The starting design is a 65-residue minibinder modelled against 4-hydroxybenzoyl-CoA thioesterase from Helicobacter. Every structure and binding effect described here is computed, and nothing has been measured.

Target sequence: MKTNLSDYVYYDNTDCGGIMYHANYITICERARSFVFFQNNTFPCADESPTHDGFVMKTMESNFLAPLKLGDYYEVRTKIDSIKNTSLVILHEIYRLRQIGITGDEPLLVFKMKAVMVYIDIKKKPKRIPDSLRSIFMFFQSG

Starting binder: GDIRYGKEFKEVGEDIYELTAEAEDKDKGKREIVTVRFRATYENINKEKMKAAKKALKELDKRLN

The two are predicted to dock like this:
């Protein structure tokens, strides 16, 4: 069963007018990735790994579809699109679930990201993704 | 409003990286490209990549205005 990161848009997430900074969507997606790894007792990033092996970002593509505003409640849905020998593709979708003072809201897709991550060693050379990590990712592929 | 952003990181020297970032706002018929160079070691590479990505995004947003 998947667990999704969800939270409110807080005051420090917004610029003038109470609209969430675009940069914060990227931060929120990074938190969603970390959330998955932490729940599985491991580290997401190479630079913090005890073995000095881990993922680094190679590319990202994102679409800003609608704004998030102060007090909006959102959910990040994370899926693994594909797993290759040394790389994987992660999909993040941010849905707005609720707005302050509004009832009967339907979930609205507000942001999408596709990220290509490469598993590297301490010499920054691509390395095969370990089986233990592959088991985690298979769980997120199934739904 | 649908705006697409794409970002790609390349190592262009020892501990030197280049981020090429593009944005497309089809409603306004605008496309913009920025390049950000930055230094990063193994110990901080993901943090520096994140910083560069956010910097590029802010610059692209200014240019799409």
């Amino acid at each position: 069963m998947k667990t999704n990161l969800s939270d409110y848009v807080y005051y420090d997430n917004t610029d003038c007018g109470g609209i969430m900074y675009h940069a914060n969507y990227i931060t929120i997606c990074e938190r969603a990735r970390s959330f998955v790894f932490f729940q599985n007792n491991t580290f997401p990033c190479a630079d913090e790994s005890p073995t000095h092996d881990g993922f680094v970002m190679k590319t990202m593509e994102s679409n800003f579809l609608a704004p998030l505003k102060l007090g909006d409640y959102y959910e990040v849905r994370t899926k693994i699109d594909s797993i290759k020998n040394t790389s994987l593709v992660i999909l993040h979708e941010i849905y707005r679930l609720r707005q302050i003072g509004i009832t009967g809201d339907e979930p609205l897709l507000v942001f999408k990201m596709k990220a290509v991550m490469v598993y590297i060693d301490i010499k920054k050379k691509p390395k095969r993704i370990p089986d233990s990590l592959r088991s985690i990712f298979m769980f997120f592929q199934s739904g | 409003g649908d705006i697409r952003y794409g970002k790609e990181f390349k190592e262009v020297g020892e501990d030197i990286y280049e981020l090429t970032a593009e944005a497309e706002d089809k409603d306004k018929g605008k496309r913009e490209i920025v390049t950000v160079r930055f230094r990063a070691t193994y110990e901080n590479i993901n943090k520096e990549k994140m910083k560069a990505a956010k910097k590029a995004l802010k610059e692209l947003d200014k240019r799409l205005n």

The binder's first strand pairs, backbone to backbone, with the target strand running from Lys58 to Phe64. Its helix lies across the target's Ala23, Ile26 and Thr27, while a binder loop sets Tyr42 among the target's His52, Ile120 and Ile122. The binder's Glu11 and Asp15 form salt bridges with the target's Lys124. This design is the current lead as the rounds begin.

Does the G6I variant gain or lose affinity compared with the current lead? It is predicted to lose a great deal. The binder's Gly6 sits in the pairing strand and only grazes the target's Met60 and Glu61. With isoleucine there, no reliable pose emerges. A branched side chain may crowd the site or restrict a backbone that needs glycine's freedom.

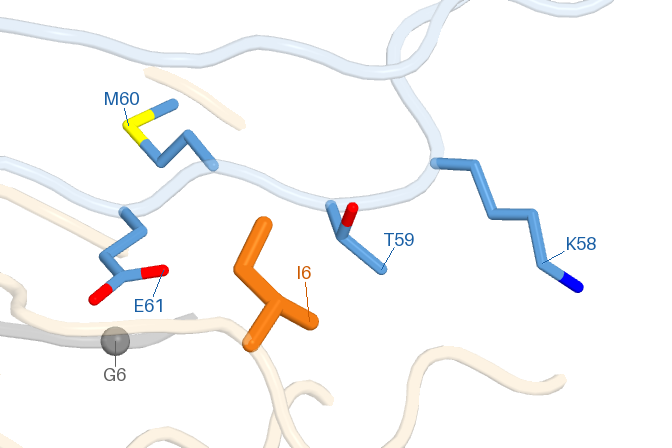
G6I overlaid on the earlier pose near target Met60 and Glu61, with the old residue gray, the new one orange and the target's residues blue. Dashes in these pictures mark polar contacts in a single prediction; the description keeps to bonds found in a majority of the models.

So if I introduce Y17L and K49T, does binding go down? Yes, predicted binding drops sharply. The binder's Tyr17, on its second strand, hydrogen-bonds to the target's Lys124, and its helical Lys49 to the backbone of the target's Met57. Leucine has no hydroxyl and threonine has little reach, so either edit could explain why the variant finds no dependable fit.

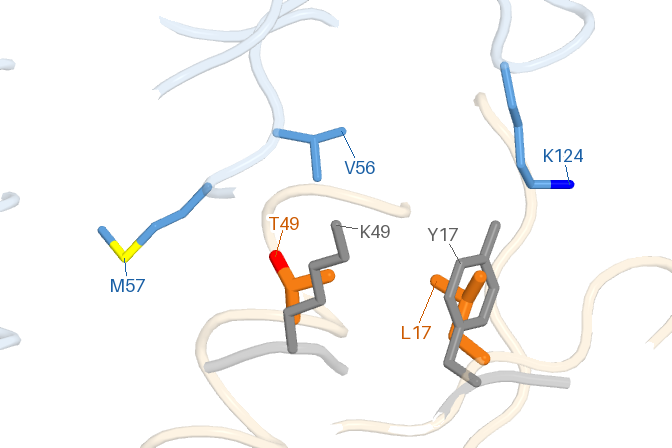
K49T and Y17L with target Val56, Met57 and Lys124.

What is the expected binding outcome of Y42W with K58L? Probably diminished binding. The binder's Tyr42 fills a snug site and hydrogen-bonds to the backbone of the target's Ala46 and His52, whereas the binder's Lys58 makes no lasting contact. The variant's placement is uncertain. Tryptophan may be too bulky, though the helix edit could also contribute.

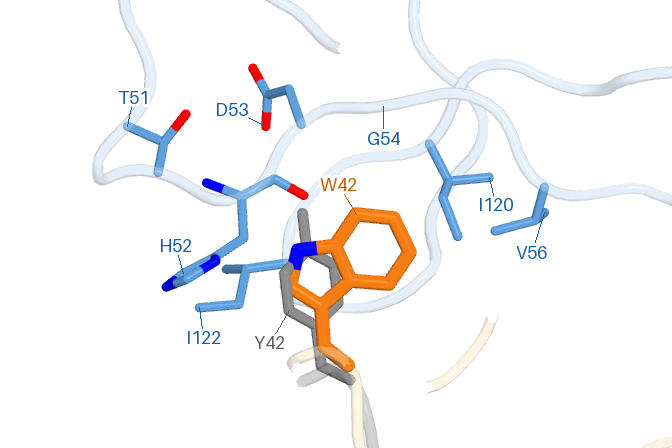
Y42W with target His52, Val56, Ile120 and Ile122.

Is affinity gained or lost with D2N and K54E? The prediction is a large loss, with no convincing pose. Near the binder's tip, Asp2 hydrogen-bonds to the target's Asn63 and rests on Leu65. In the binder's helix, Lys54 lies against the target's Ala23 and hydrogen-bonds to Thr27. One edit removes a charge and the other reverses one, and their effects cannot be separated.

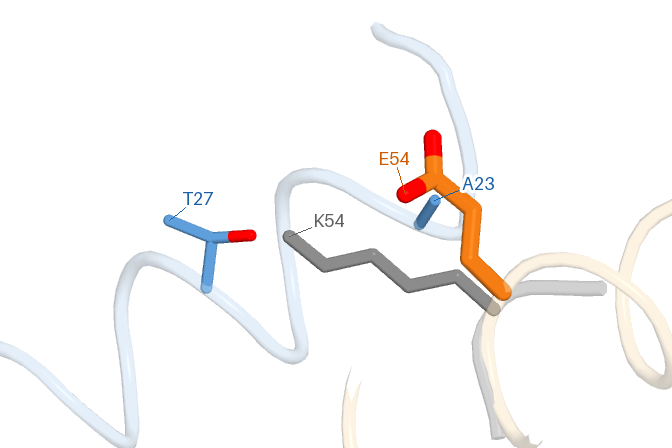
K54E overlaid on the earlier pose beside target Ala23 and Thr27.

If I introduce K54L alone, does binding go down? Yes, it falls steeply in the model, and the pose becomes unreliable. Leucine offers a greasy surface to the target's Ala23 but cannot hydrogen-bond to Thr27. Glutamate cannot donate that bond either, which suggests the position needs both lysine's long carbon chain and its amino tip.

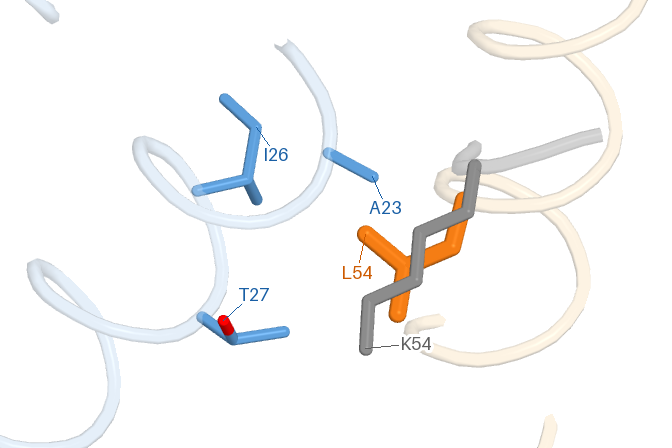
K54L with target Ala23, Ile26 and Thr27.

What should we expect from E43S with K49M? Probably weaker binding, without a settled pose. The binder's loop residue Glu43 only brushes the target's Asp47. Methionine approaches the length of the binder's Lys49 but cannot donate a hydrogen bond to the target's Met57 backbone. That is a plausible cause, although this round does not isolate it.

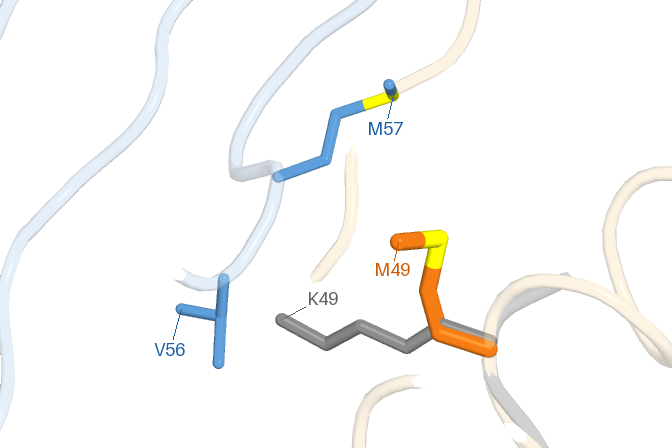
K49M with target Val56 and Met57.

Does the variant carrying I3V and L57F gain or lose affinity? It is predicted to lose heavily, and its position on the target is unresolved. The binder's Ile3 pairs with the target's Phe64 through backbone atoms, which valine also has. The binder's Leu57 nestles among the target's His22, Ala23, Ile26 and Phe64, where a rigid ring may not fit. Crowding is the likelier explanation, but both edits remain suspects.

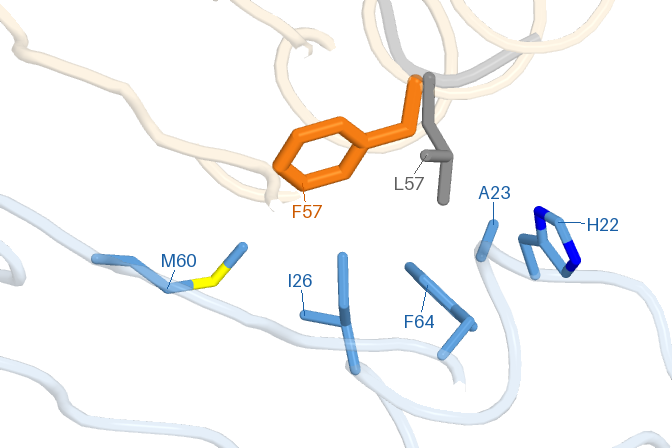
L57F with target His22, Ala23, Ile26, Met60 and Phe64.

So if I introduce E8F, does binding go down? Yes, the computed drop is large. The binder's Glu8, in the pairing strand, leans on the target's Thr59, and the phenylalanine variant has no trustworthy pose. This spot may prefer a flexible, polar side chain, though such a modest contact hardly explains the size of the loss.

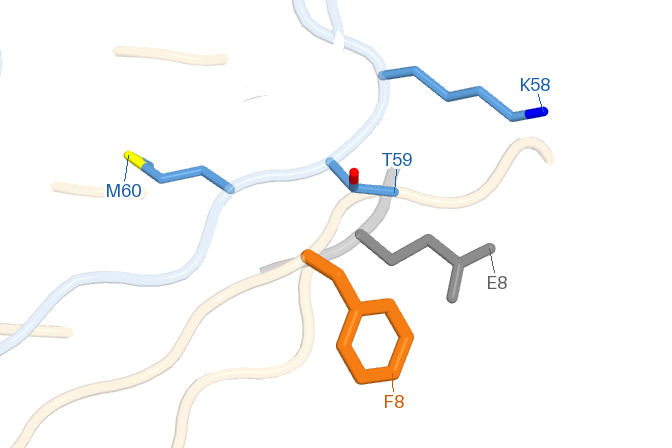
E8F with target Lys58, Thr59 and Met60.

What is the expected outcome of V34I with R39K? Probably reduced binding. Both positions lie on the binder's third strand, and neither holds a steady contact with the target before or after. Elsewhere, the binder's Met50 loses touch with the target's Glu30. These conservative edits may shift the helix indirectly, but the contacts leave the cause open.

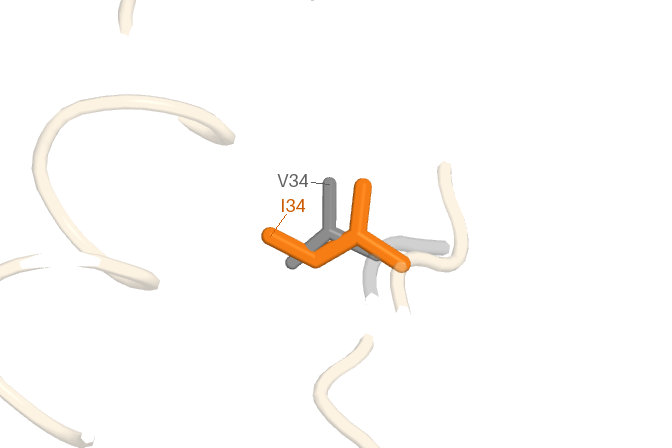
V34I, with no target residue near enough to be drawn.

Do Y17F and Y42F together raise or lower affinity? They lower predicted affinity greatly, leaving no credible pose. Each keeps a ring and removes a hydroxyl. The binder's Tyr17 hydrogen-bonds to the target's Lys124, and its Tyr42 to the backbone of the target's Ala46 and His52. Losing those bonds could matter, but the pair does not tell us at which position.

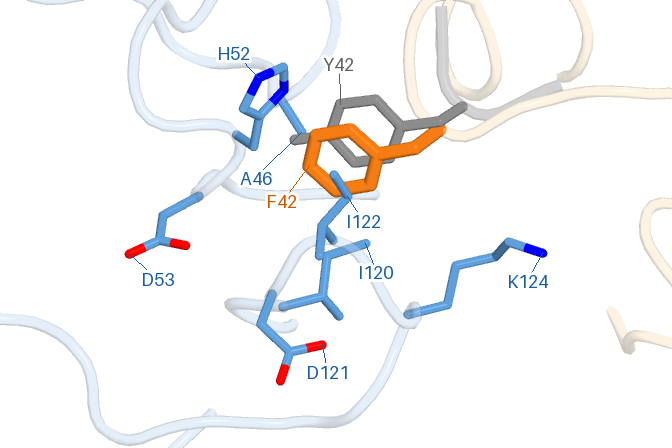
Y42F with target Ala46, His52, Ile120, Ile122 and Lys124.

If I introduce N46F, does binding go down? Yes, modelled binding falls a long way. Early in the binder's helix, Asn46 fits against the target's Cys45 and Val56 and hydrogen-bonds to the Phe55 backbone. Phenylalanine is larger and cannot make that bond, which may be why no firm pose results.

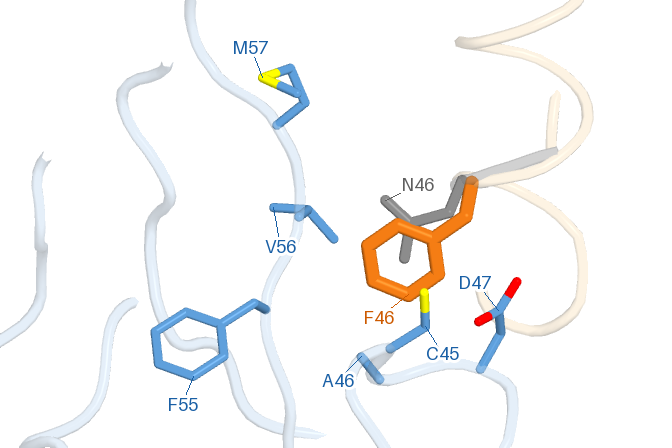
N46F overlaid on the earlier pose among target Cys45, Phe55 and Val56.

What is the expected binding outcome of N46E? Probably much weaker binding, again with an uncertain pose. Glutamate is polar, but it is longer than asparagine, donates no hydrogen bond and brings negative charge near the target's Asp47. Together, the edits at this position suggest a need for a compact, neutral donor.

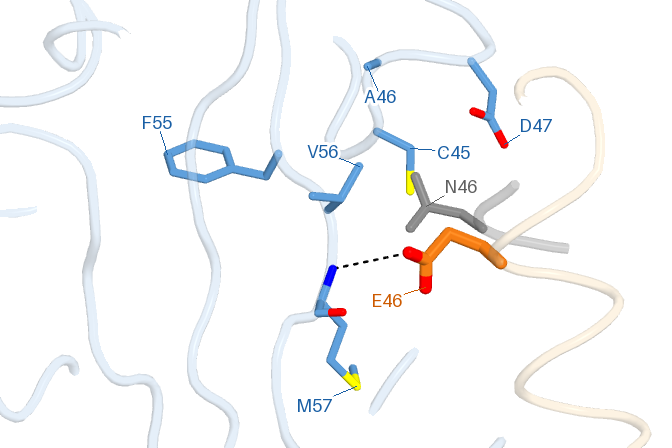
N46E with target Cys45, Asp47, Phe55 and Val56.

Does the Y42L variant gain or lose affinity? It is predicted to gain, and it becomes the current lead. Leucine gives up tyrosine's hydrogen bonds and its contacts with the target's Ala46, Ile120 and Asp121, but still sits against His52, Ile122 and Lys124. Meanwhile, the binder's Phe9 reaches the target's Met60, its Glu43 meets His52, and its Ile45 forms a backbone hydrogen bond to Asp47. The tyrosine hydroxyl is thus dispensable, and a smaller side chain may let the loop settle in a way that the aromatic rings do not.

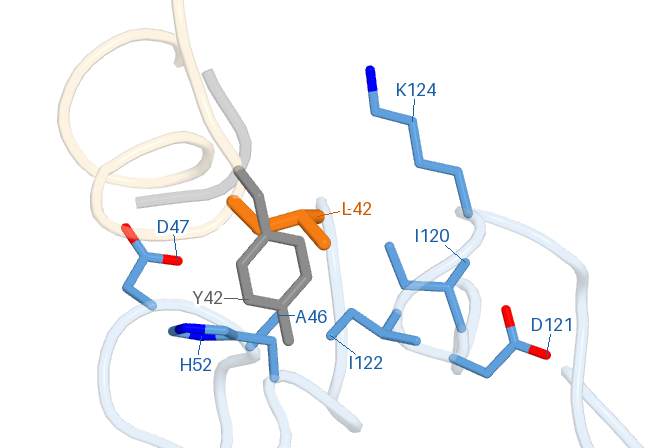
Y42L with target Ala46, Asp47, His52, Ile122 and Lys124.

So if I introduce L42Y and L57F, does binding go down? Yes, predicted binding plunges. Restoring tyrosine undoes the leucine fit against the target's His52, Ile122 and Lys124, making this variant simply the starting design plus L57F. The start has a defined pose and this does not, which points to the ring at binder position 57, probably crowding the target's Ile26 and Phe64.

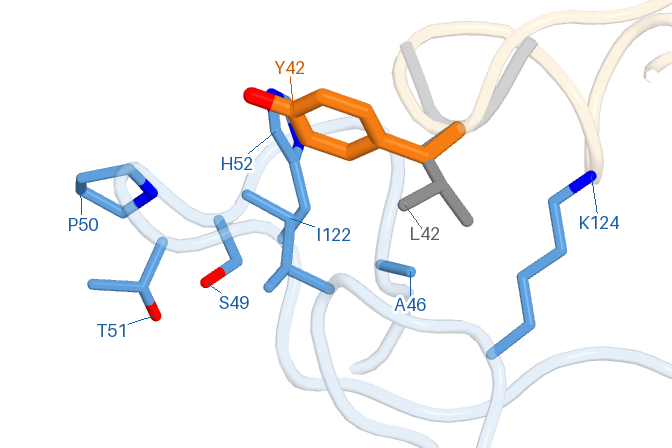
L42Y overlaid on the earlier pose near target His52, Ile122 and Lys124.

What should we expect from I3V with K7Y? Probably much stronger binding, and both edits join Y42L in the current lead. In the binder's first strand, Val3 keeps the backbone bond to the target's Phe64, while Tyr7, like lysine before it, pairs with and lies against the target's Met60. The binder's Met50 moves from the target's Ile26 to Met57 and Met60, its Lys54 picks up Ile26, and its Phe9 leaves Met60. The new ring may help organize this hydrophobic patch, but neither edit can claim the gain alone.

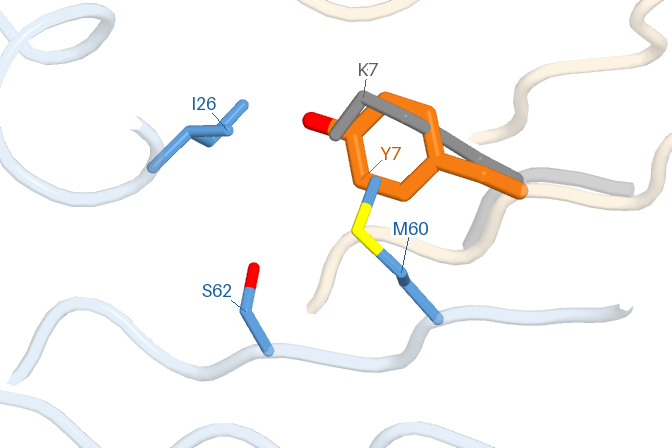
K7Y with target Ile26, Met60 and Ser62.

Is affinity gained or lost with Y7F and K49R? The model predicts a large loss. The binder's Phe7 keeps tyrosine's contacts with the target's Met60, and its Arg49 still hydrogen-bonds to the target's Met57 backbone but no longer packs against that residue. The binder's Met50 slips from the target's Met57 and Met60 back to Ile26, and its Lys54 loses Ile26. The previous round's helix packing is undone, perhaps by the missing hydroxyl, the bulkier arginine or both.

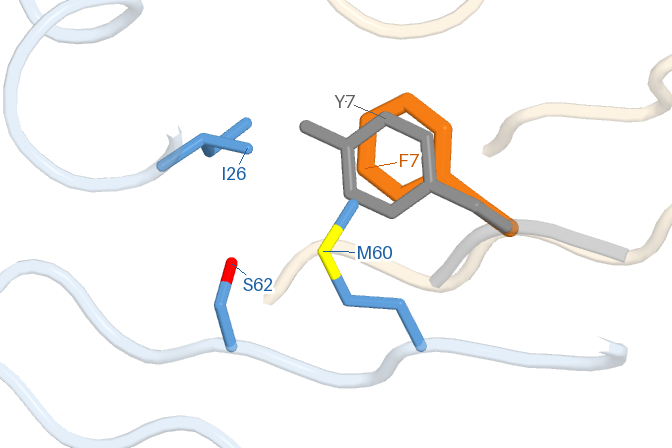
Y7F with target Ile26, Met60 and Ser62.

The best design overall carries I3V, K7Y and Y42L. It has a confidently modelled interface and is predicted to bind far better than the start.

Final binder: GDVRYGYEFKEVGEDIYELTAEAEDKDKGKREIVTVRFRATLENINKEKMKAAKKALKELDKRLN

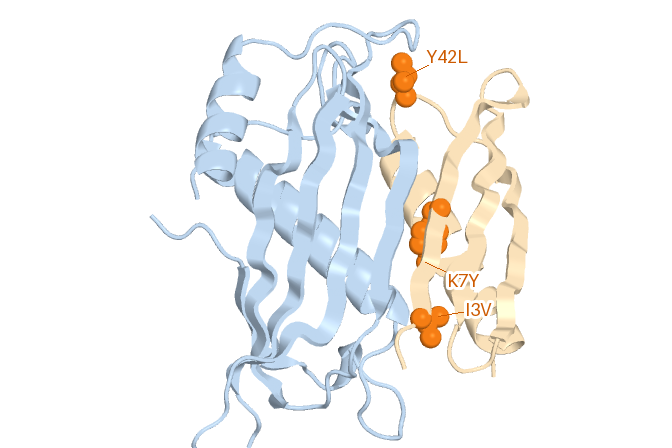
The final complex, with the target pale blue, the binder pale orange and the side chains that differ from the start as orange spheres.

What does this target want from a binder? The predictions favor a strand paired along the target's Lys58 to Phe64 through binder positions 3, 5, 7 and 9, with Val3 and Tyr7 taken together and Gly6 and Glu8 retained. They favor a medium-sized aliphatic residue, leucine, at binder position 42, against the target's Ile122 and Lys124. The binder's Glu11, Asp15 and Tyr17 supply polar partners for that lysine.

In the binder's helix, the predictions favor a small amide at 46, lysines at 49 and 54 donating to the target's Met57 backbone and Thr27, methionine at 50 against the target's Met57 and Met60, and leucine at 57 beside the target's Ile26 and Phe64. They argue against branched bulk at binder position 6, rings at 8, 42, 46 and 57, and acidic or purely greasy replacements for the donors at 46 and 54.